Editing an antibody Fv against a DUF192 domain-containing protein

The target is a DUF192 domain-containing protein from Hyphomicrobiales: MIETVSGEARRFAMEYAITVGEREQGLMGRKLLGPDEGMIFDFGATQSAVMWMKNTILSLDMLFVNEKGEVVGVAERTQPYSEDIIPSPGPVRYVIEINGGRAQALGITPGSRVVQGLRPPS

The starting Fv, with each chain numbered sequentially, is: VH: EVQLQQSGAELVKPGASVKLSCTASGFEFEFVSMHWVKQRPEQGLEWIGRIIVAIGDTKYDPKFQGKATITADTSSNSAYLQLSSLTSEDTAVYYCSRILKYVPLDYWGQGTLVTVSA VL: DIQMTQSPSSLSASLGGKVTITCKASQDLYRLLAWYQHKPGKGPRLLIHYASTLRPGIPSRFSGSGSGRDYSFSISNLEPEDIATYYCLQYASGHTFGGGTKLEIK

Predicted complex (target, then binder):
């Protein structure tokens, strides 16, 4: 669950990419992603992250999230199949990928917080 | 199991063309880009270019623009490298490889030797 | 136009020893650098990607490190099977191999 800067609650059903293999696959080849679905990449430690859209059919929004759960940057409406790198705006631990345009539609901006769900339920 | 099987060695004359094949198995061919790499005798590896299989988009290193043409055929799960106007500089081993997304060139074919000789 | 300088071009070492190979880039790679092992008659084998991430099935005696423009690759506890040529690959912008390092074991 993500809380916007204005305090609005936004809920998503998330897949988790925690292992090296899961992160390597990501959302490649995925033709459909529901409007309230996404993927959370957990790098295990705070670091500079580099994302891209190689071999990725969907347009995605990428939320860069620090260890504290704060959104520190958003890359909106990434170009499908682009091979350009998308570096994080600084050290982060998580990247959240959702459908392109959903961040703007839901008011998710830098300063938003992930209040629940950064880790999968045990 | 991921496999990239390349066509056999070629002995060709200067000025001719040759078309090399790389047949993929063990993964979804439309999810990858297919890449070609050249190695001349006693020299290092050179990236030639790639094709994004799903959309047919190609990109080449400038040294190979006009020399190499990369195509793919999803019905046969095969990528191809065509080399034109062959010279002795084209004598090399040619490898195919793939990229899924974040892992570069993770699986490789065995290589195809092309020998250009009069 | 990323240029890669790999050093040394050849290297000789003893069994059980340690070797280190370096690659320098003309610009920041954001850790998008991989290391490959190449033996004659076979396709190259990916050992490490993202500067330091070891591929499944590759022994832990192989390691990588670095950031920015400067990257290192090391093999500890050298074994006869490590005789090969090693290459770095930048994949931050296009694809450029380093010049290679031929490893011999005495």
């Amino acid at each position: 669950m993500i809380e916007t800067v204005s305090g609005e609650a936004r809920r998503f059903a998330m897949e988790y990419a925690i292992t090296v293999g899961e992160r390597e696959q990501g959302l490649m080849g995925r033709k459909l992603l529901g409007p309230d679905e996404g993927m959370i990449f957990d790098f295990g430690a705070t670091q500079s992250a580099v994302m891209w859209m190689k071999n990725t059919i969907l347009s995605l929004d990428m939320l860069f999230v620090n260890e504290k759960g704060e959104v520190v940057g958003v890359a909106e409406r990434t170009q499908p199949y682009s091979e350009d790198i998308i570096p994080s705006p600084g050290p982060v631990r998580y990247v959240i990928e959702i459908n392109g345009g959903r961040a703007q539609a839901l008011g998710i901006t830098p300063g938003s917080r992930v209040v629940q769900g950064l880790r999968p339920p045990s | 199991e991921v496999q990239l099987q390349q066509s056999g060695a070629e002995l060709v004359k200067p000025g001719a063309s040759v078309k090399l094949s790389c047949t993929a198995s063990g993964f979804e061919f439309e999810f990858v880009s297919m890449h070609w790499v050249k190695q001349r005798p006693e020299q290092g590896l050179e990236w030639i270019g790639r094709i994004i299989v799903a959309i047919g988009d190609t990109k080449y290193d400038p040294k190979f623009q006009g020399k190499a043409t990369i195509t793919a055929d999803t019905s046969s799960n095969s990528a191809y490298l065509q080399l034109s106007s062959l010279t002795s500089e084209d004598t090399a081993v040619y490898y195919c490889s793939r990229i899924l997304k974040y892992v570069p060139l993770d699986y490789w074919g065995q290589g195809t030797l092309v020998t250009v000789s009069a | 136009d990323i240029q890669m300088t790999q050093s040394p071009s050849s290297l000789s070492a003893s069994l059980g020893g340690k070797v280190t190979i370096t690659c320098k880039a003309s610009q920041d790679l954001y850790r998008l650098l991989a290391w490959y092992q190449h033996k004659p008659g076979k396709g190259p084998r990916l050992l490490i990607h993202y500067a330091s991430t070891l591929r499944p099935g590759i022994p832990s005696r192989f390691s990588g490190s670095g950031s920015g423009r400067d990257y290192s690759f090391s093999i500890s506890n050298l074994e006869p099977e490590d005789i090969a040529t090693y290459y770095c690959l930048q994949y931050a912008s296009g694809h450029t191999f380093g010049g290679g390092t031929k490893l011999e074991i005495k």

All structures and binding effects described here are computed predictions, not experimental measurements.

Problem: What do heavy-chain K101→Y and Y102→F do together in CDR-H3?

Solution: Predicted binding is greatly reduced. In the starting design, heavy-chain K101 lies against target M28, W52 and K54 and hydrogen-bonds to T56, while its backbone bonds to target W52. Heavy-chain Y102 rests against target E24, M51 and W52 and hydrogen-bonds to the W52 backbone. The edits replace a flexible cation with a ring and remove a hydroxyl. The candidate has no reliable pose to show which matters more, and the start remains the working design.

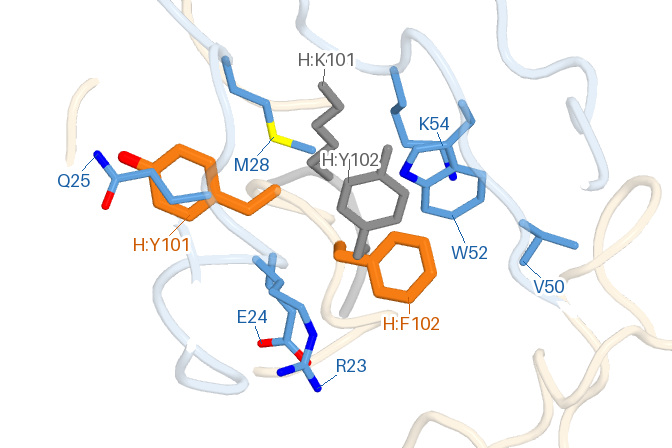
Heavy-chain K101→Y and Y102→F near target E24, M28, W52 and K54, with old side chains gray, new ones orange and target residues blue. In every panel, a dashed line is a polar contact in that particular model; the text counts only contacts that most of the models share.

Problem: How does heavy-chain S33→H fare in CDR-H1?

Solution: It underperforms badly in silico. The serine only grazes target N55, and the histidine candidate cannot be placed with confidence. A ring may be too bulky here, so serine stays.

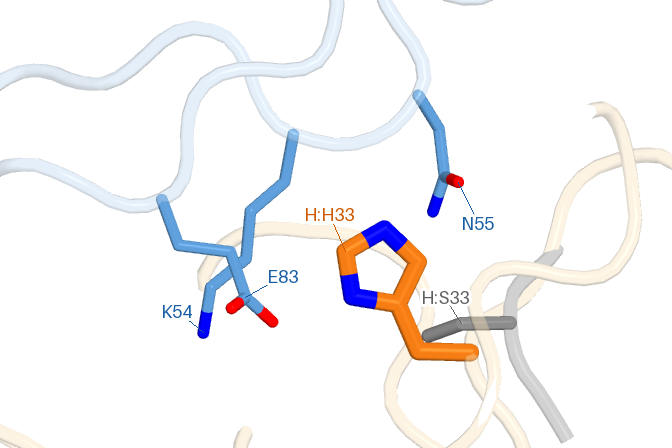
Heavy-chain S33→H with target K54, N55 and E83.

Problem: What about heavy-chain Y102→F alone?

Solution: Predicted binding is reduced, and the pose is uncertain. Phenylalanine keeps the ring but lacks the hydroxyl, which suggests that the hydrogen bond to the target W52 backbone matters. Tyrosine stays. The loss was larger with heavy-chain K101→Y included, so that edit probably does harm of its own.

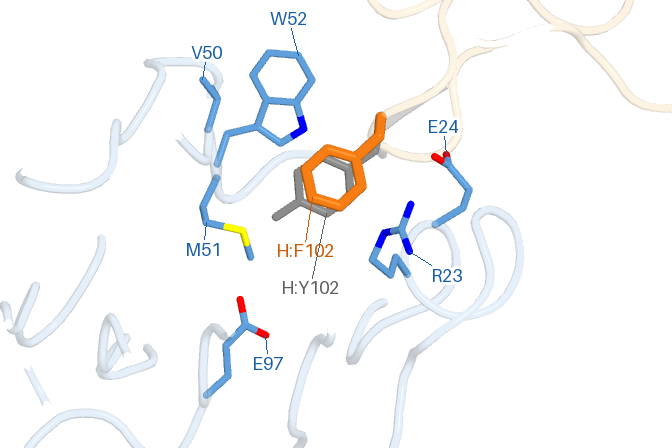
Heavy-chain Y102→F beside target E24, M51 and W52.

Problem: Does heavy-chain I52→R suit CDR-H2?

Solution: This candidate underperforms in silico and is set aside. Isoleucine offers a compact hydrophobic surface to the ring of target Y81. A long, charged arginine may fit less well, though there is no dependable pose to confirm it.

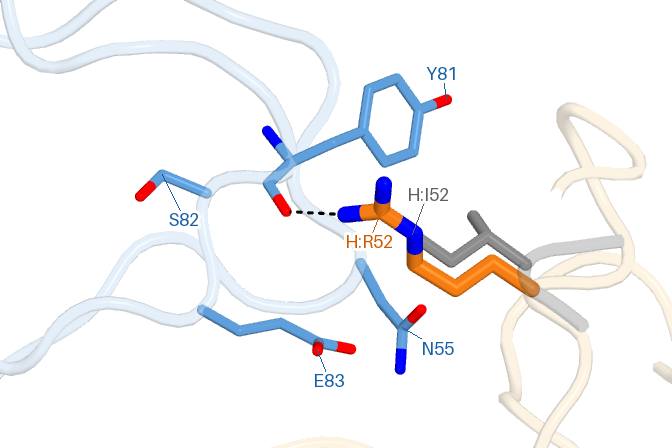
Heavy-chain I52→R near target N55, Y81 and E83.

Problem: What follows from pairing heavy-chain K101→N with the light-chain framework edit H49→R?

Solution: Predicted binding falls sharply, and neither edit is kept. Asparagine lacks the long hydrocarbon stem that lysine can lay against target M28, W52 and K54. Light-chain H49 hydrogen-bonds to target E24, and arginine changes both reach and charge there. With no settled pose, this candidate cannot separate the two effects.

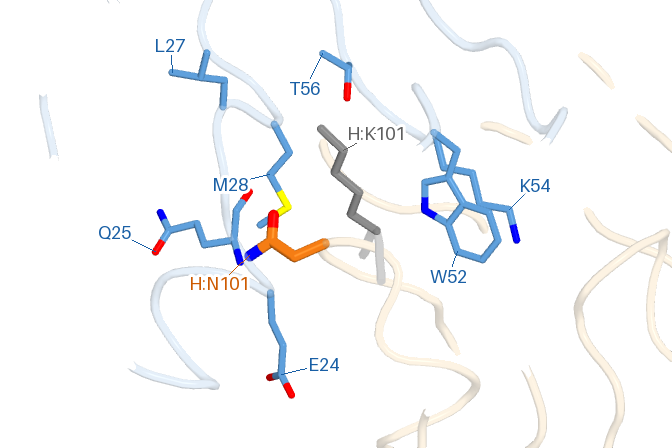
Heavy-chain K101→N, laid onto the earlier design's pose, with target M28, W52, K54 and T56.

Problem: How do heavy-chain I52→S and Y102→F perform together?

Solution: The pair underperforms in silico and is dropped. Serine offers less surface to target Y81, and phenylalanine again lacks the hydroxyl that bonds to the target W52 backbone. The pose is unresolved, and since Y102→F alone gives a similar loss, the serine's effect is unclear.

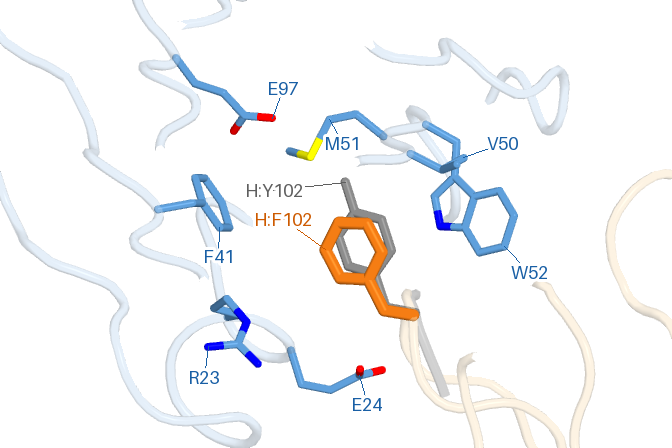
Heavy-chain Y102→F among target R23, E24, M51 and W52.

Problem: What does light-chain Y50→L do in CDR-L2?

Solution: Predicted binding is essentially unchanged. The tyrosine hydrogen-bonds to the backbone of target S48, whereas leucine makes no lasting contact with the target. That bond therefore seems to contribute little. With nothing gained, the working design keeps tyrosine.

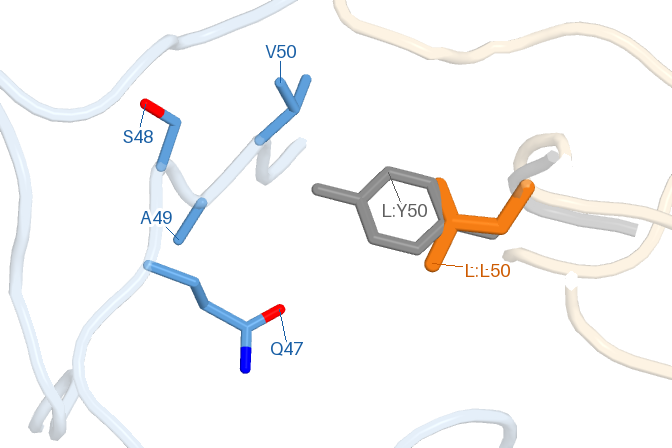
Light-chain Y50→L beside target S48 and V50.

Problem: How does heavy-chain I99→E fare in CDR-H3?

Solution: Predicted binding is improved. The isoleucine engages the target through a hydrogen bond from its backbone to N55. Glutamate keeps that bond, and it also lies against target K54 and forms a salt bridge with it. Giving this positive charge a partner probably explains the gain, and the edit joins the working design.

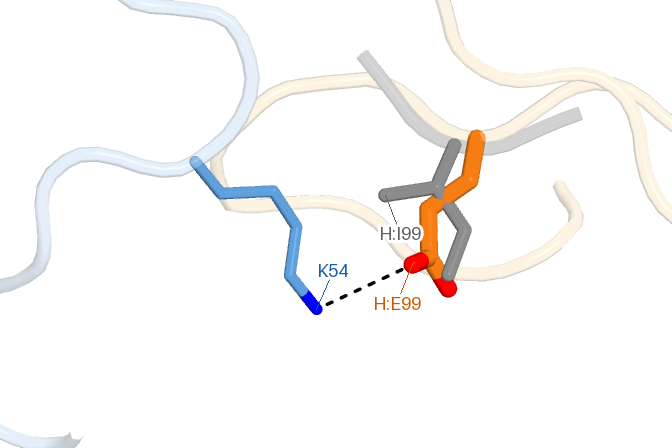
Heavy-chain I99→E with target K54.

Problem: What happens with heavy-chain F31→H and S33→T, both in CDR-H1?

Solution: The candidate outperforms the working design in silico, and both edits are carried forward. Histidine sits against target G29, as phenylalanine did. Threonine hydrogen-bonds to target N55, which serine only brushed, perhaps because branching holds its hydroxyl in a useful orientation. That bond is a plausible source of the gain, but neither edit is tested alone.

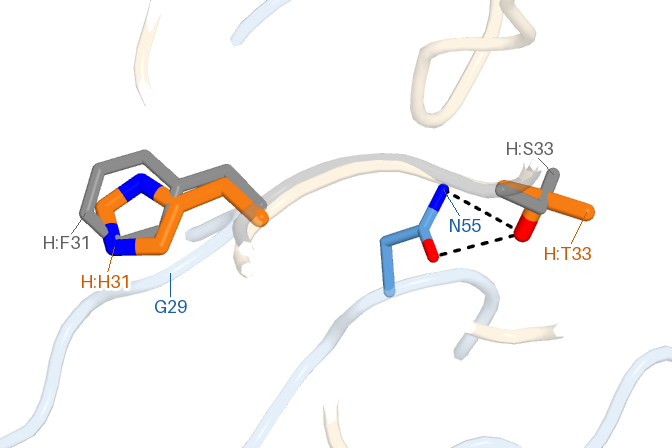
Heavy-chain F31→H and S33→T with target G29 and N55.

Problem: What is the effect of heavy-chain Y102→N with light-chain L32→W in CDR-L1?

Solution: Predicted binding is greatly reduced, so both edits are discarded. Asparagine hydrogen-bonds to target W52 and the backbone of R23 and E24, and still touches E24, but it loses the tyrosine's packing against M51 and W52. Tryptophan keeps the leucine's contact with target W52 while trading I85 for V50. Light-chain Y30, H49 and Y91 also gain contacts, with target V50, E24 and K54 respectively. The new interactions may fail to replace the lost aromatic packing, or the bulky tryptophan may carry its own cost.

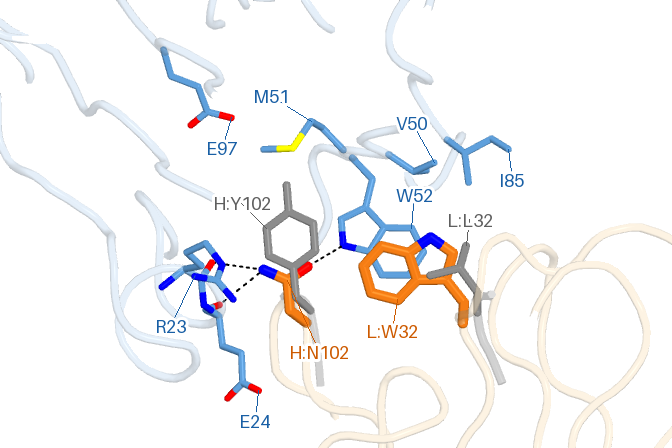
Heavy-chain Y102→N and light-chain L32→W near target R23, E24, V50, M51, W52 and I85.

Problem: How do heavy-chain T33→Y and light-chain Y50→F work as a pair?

Solution: They underperform by a wide margin in silico and are not kept. No trustworthy pose emerges. In the working design, light-chain Y50 now only skims target S48 and V50, and leucine was tolerated there earlier. Suspicion thus falls on replacing the threonine that bonds to target N55 with a large ring, echoing the histidine result at that position.

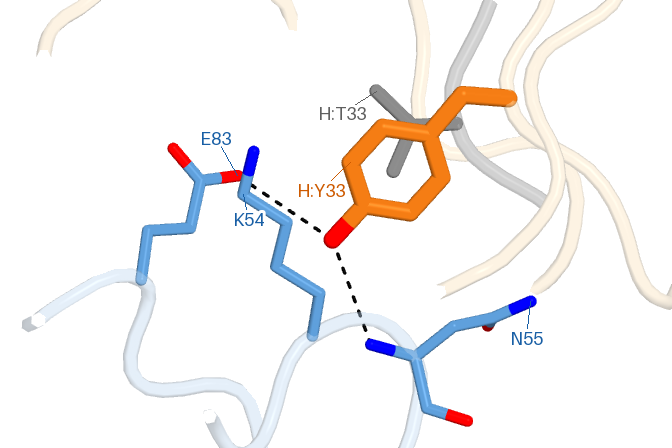
Heavy-chain T33→Y with target K54, N55 and E83.

Problem: What comes of heavy-chain I52→L with light-chain Y50→E?

Solution: Predicted binding drops steeply, and the working design stands. Isoleucine rests against target Y81, but leucine makes only glancing contact with N55, Y81 and E83. The glutamate finds no stable partner, and heavy-chain L100 loses its backbone bond to target N55. New contacts from heavy-chain K101 to target M53, light-chain T53 to target V20 and light-chain R55 to target E24 do not compensate. Side-chain shape may matter beside target Y81, although the added negative charge could also be responsible.

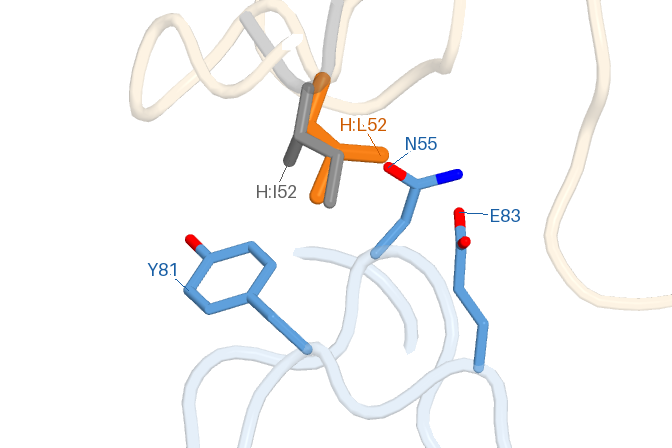
Heavy-chain I52→L near target N55, Y81 and E83.

Problem: What does heavy-chain K101→N do by itself?

Solution: It strongly underperforms in silico. Asparagine keeps the contact with target M28 and hydrogen-bonds to W52, but the packing against W52 and K54 and the bond to T56 disappear. Light-chain Y30 gains contact with target V50, and light-chain R55 forms a salt bridge with target E24, without making up the loss. Lysine's length and polar tip appear important, so it stays.

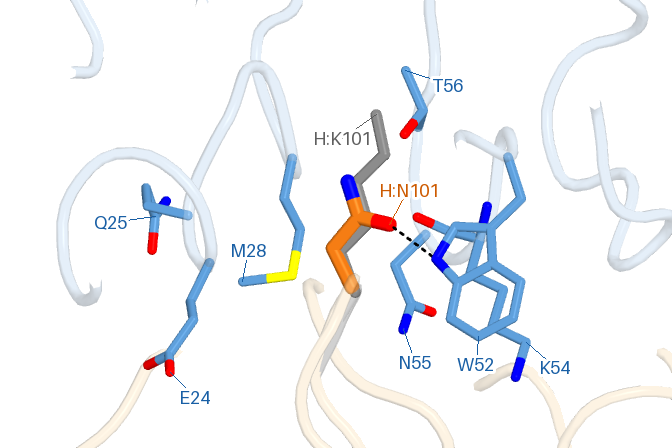
Heavy-chain K101→N among target M28, W52, K54 and T56.

Problem: How does heavy-chain I55→T in CDR-H2 fare with light-chain H49→R?

Solution: Predicted binding is improved, and both edits enter the working design. The smaller, more polar threonine preserves the isoleucine's contact with target Y81. Arginine turns the histidine's hydrogen bond with target E24 into a salt bridge. Charge pairing is a reasonable explanation, though neither edit is isolated. The earlier loss with this arginine probably came from its companion, heavy-chain K101→N.

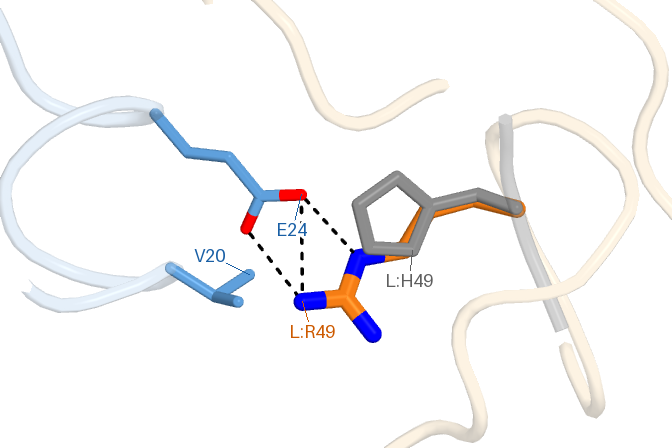
Light-chain H49→R with target V20 and E24.

The best design carries heavy-chain F31→H, S33→T, I55→T and I99→E, plus light-chain H49→R. It far outperforms the start in silico, and its interface is predicted with confidence.

Its sequence is: VH: EVQLQQSGAELVKPGASVKLSCTASGFEFEHVTMHWVKQRPEQGLEWIGRIIVATGDTKYDPKFQGKATITADTSSNSAYLQLSSLTSEDTAVYYCSRELKYVPLDYWGQGTLVTVSA VL: DIQMTQSPSSLSASLGGKVTITCKASQDLYRLLAWYQHKPGKGPRLLIRYASTLRPGIPSRFSGSGSGRDYSFSISNLEPEDIATYYCLQYASGHTFGGGTKLEIK

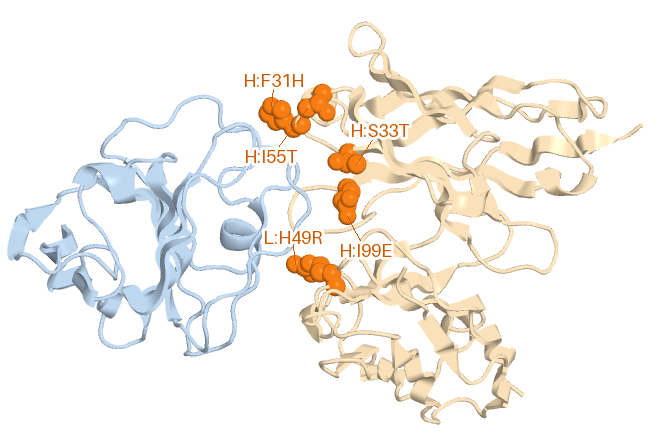
The whole final complex, with the target pale blue, the binder pale orange and side chains that differ from the start as orange spheres.

The predictions favor a binder that grips the target from M51 to T56 with CDR-H3. Heavy-chain K101 supplies a long side chain with a polar tip, and heavy-chain Y102 supplies a ring with a hydroxyl. Light-chain L32 and Y91 add packing around target W52, while heavy-chain I52 presents a branched hydrophobic surface to target Y81.

Around that core, they favor complementary charges: an acid at heavy-chain 99 for target K54, despite its closeness to target E83, and probably arginine at light-chain 49 for target E24. Heavy-chain 33 seems best served by a small hydroxyl-bearing side chain facing target N55. The edits to avoid, on this computed evidence, are rings at heavy-chain 33, arginine at heavy-chain 52, shortening heavy-chain K101 to asparagine, and removing the hydroxyl or, probably, the ring of heavy-chain Y102.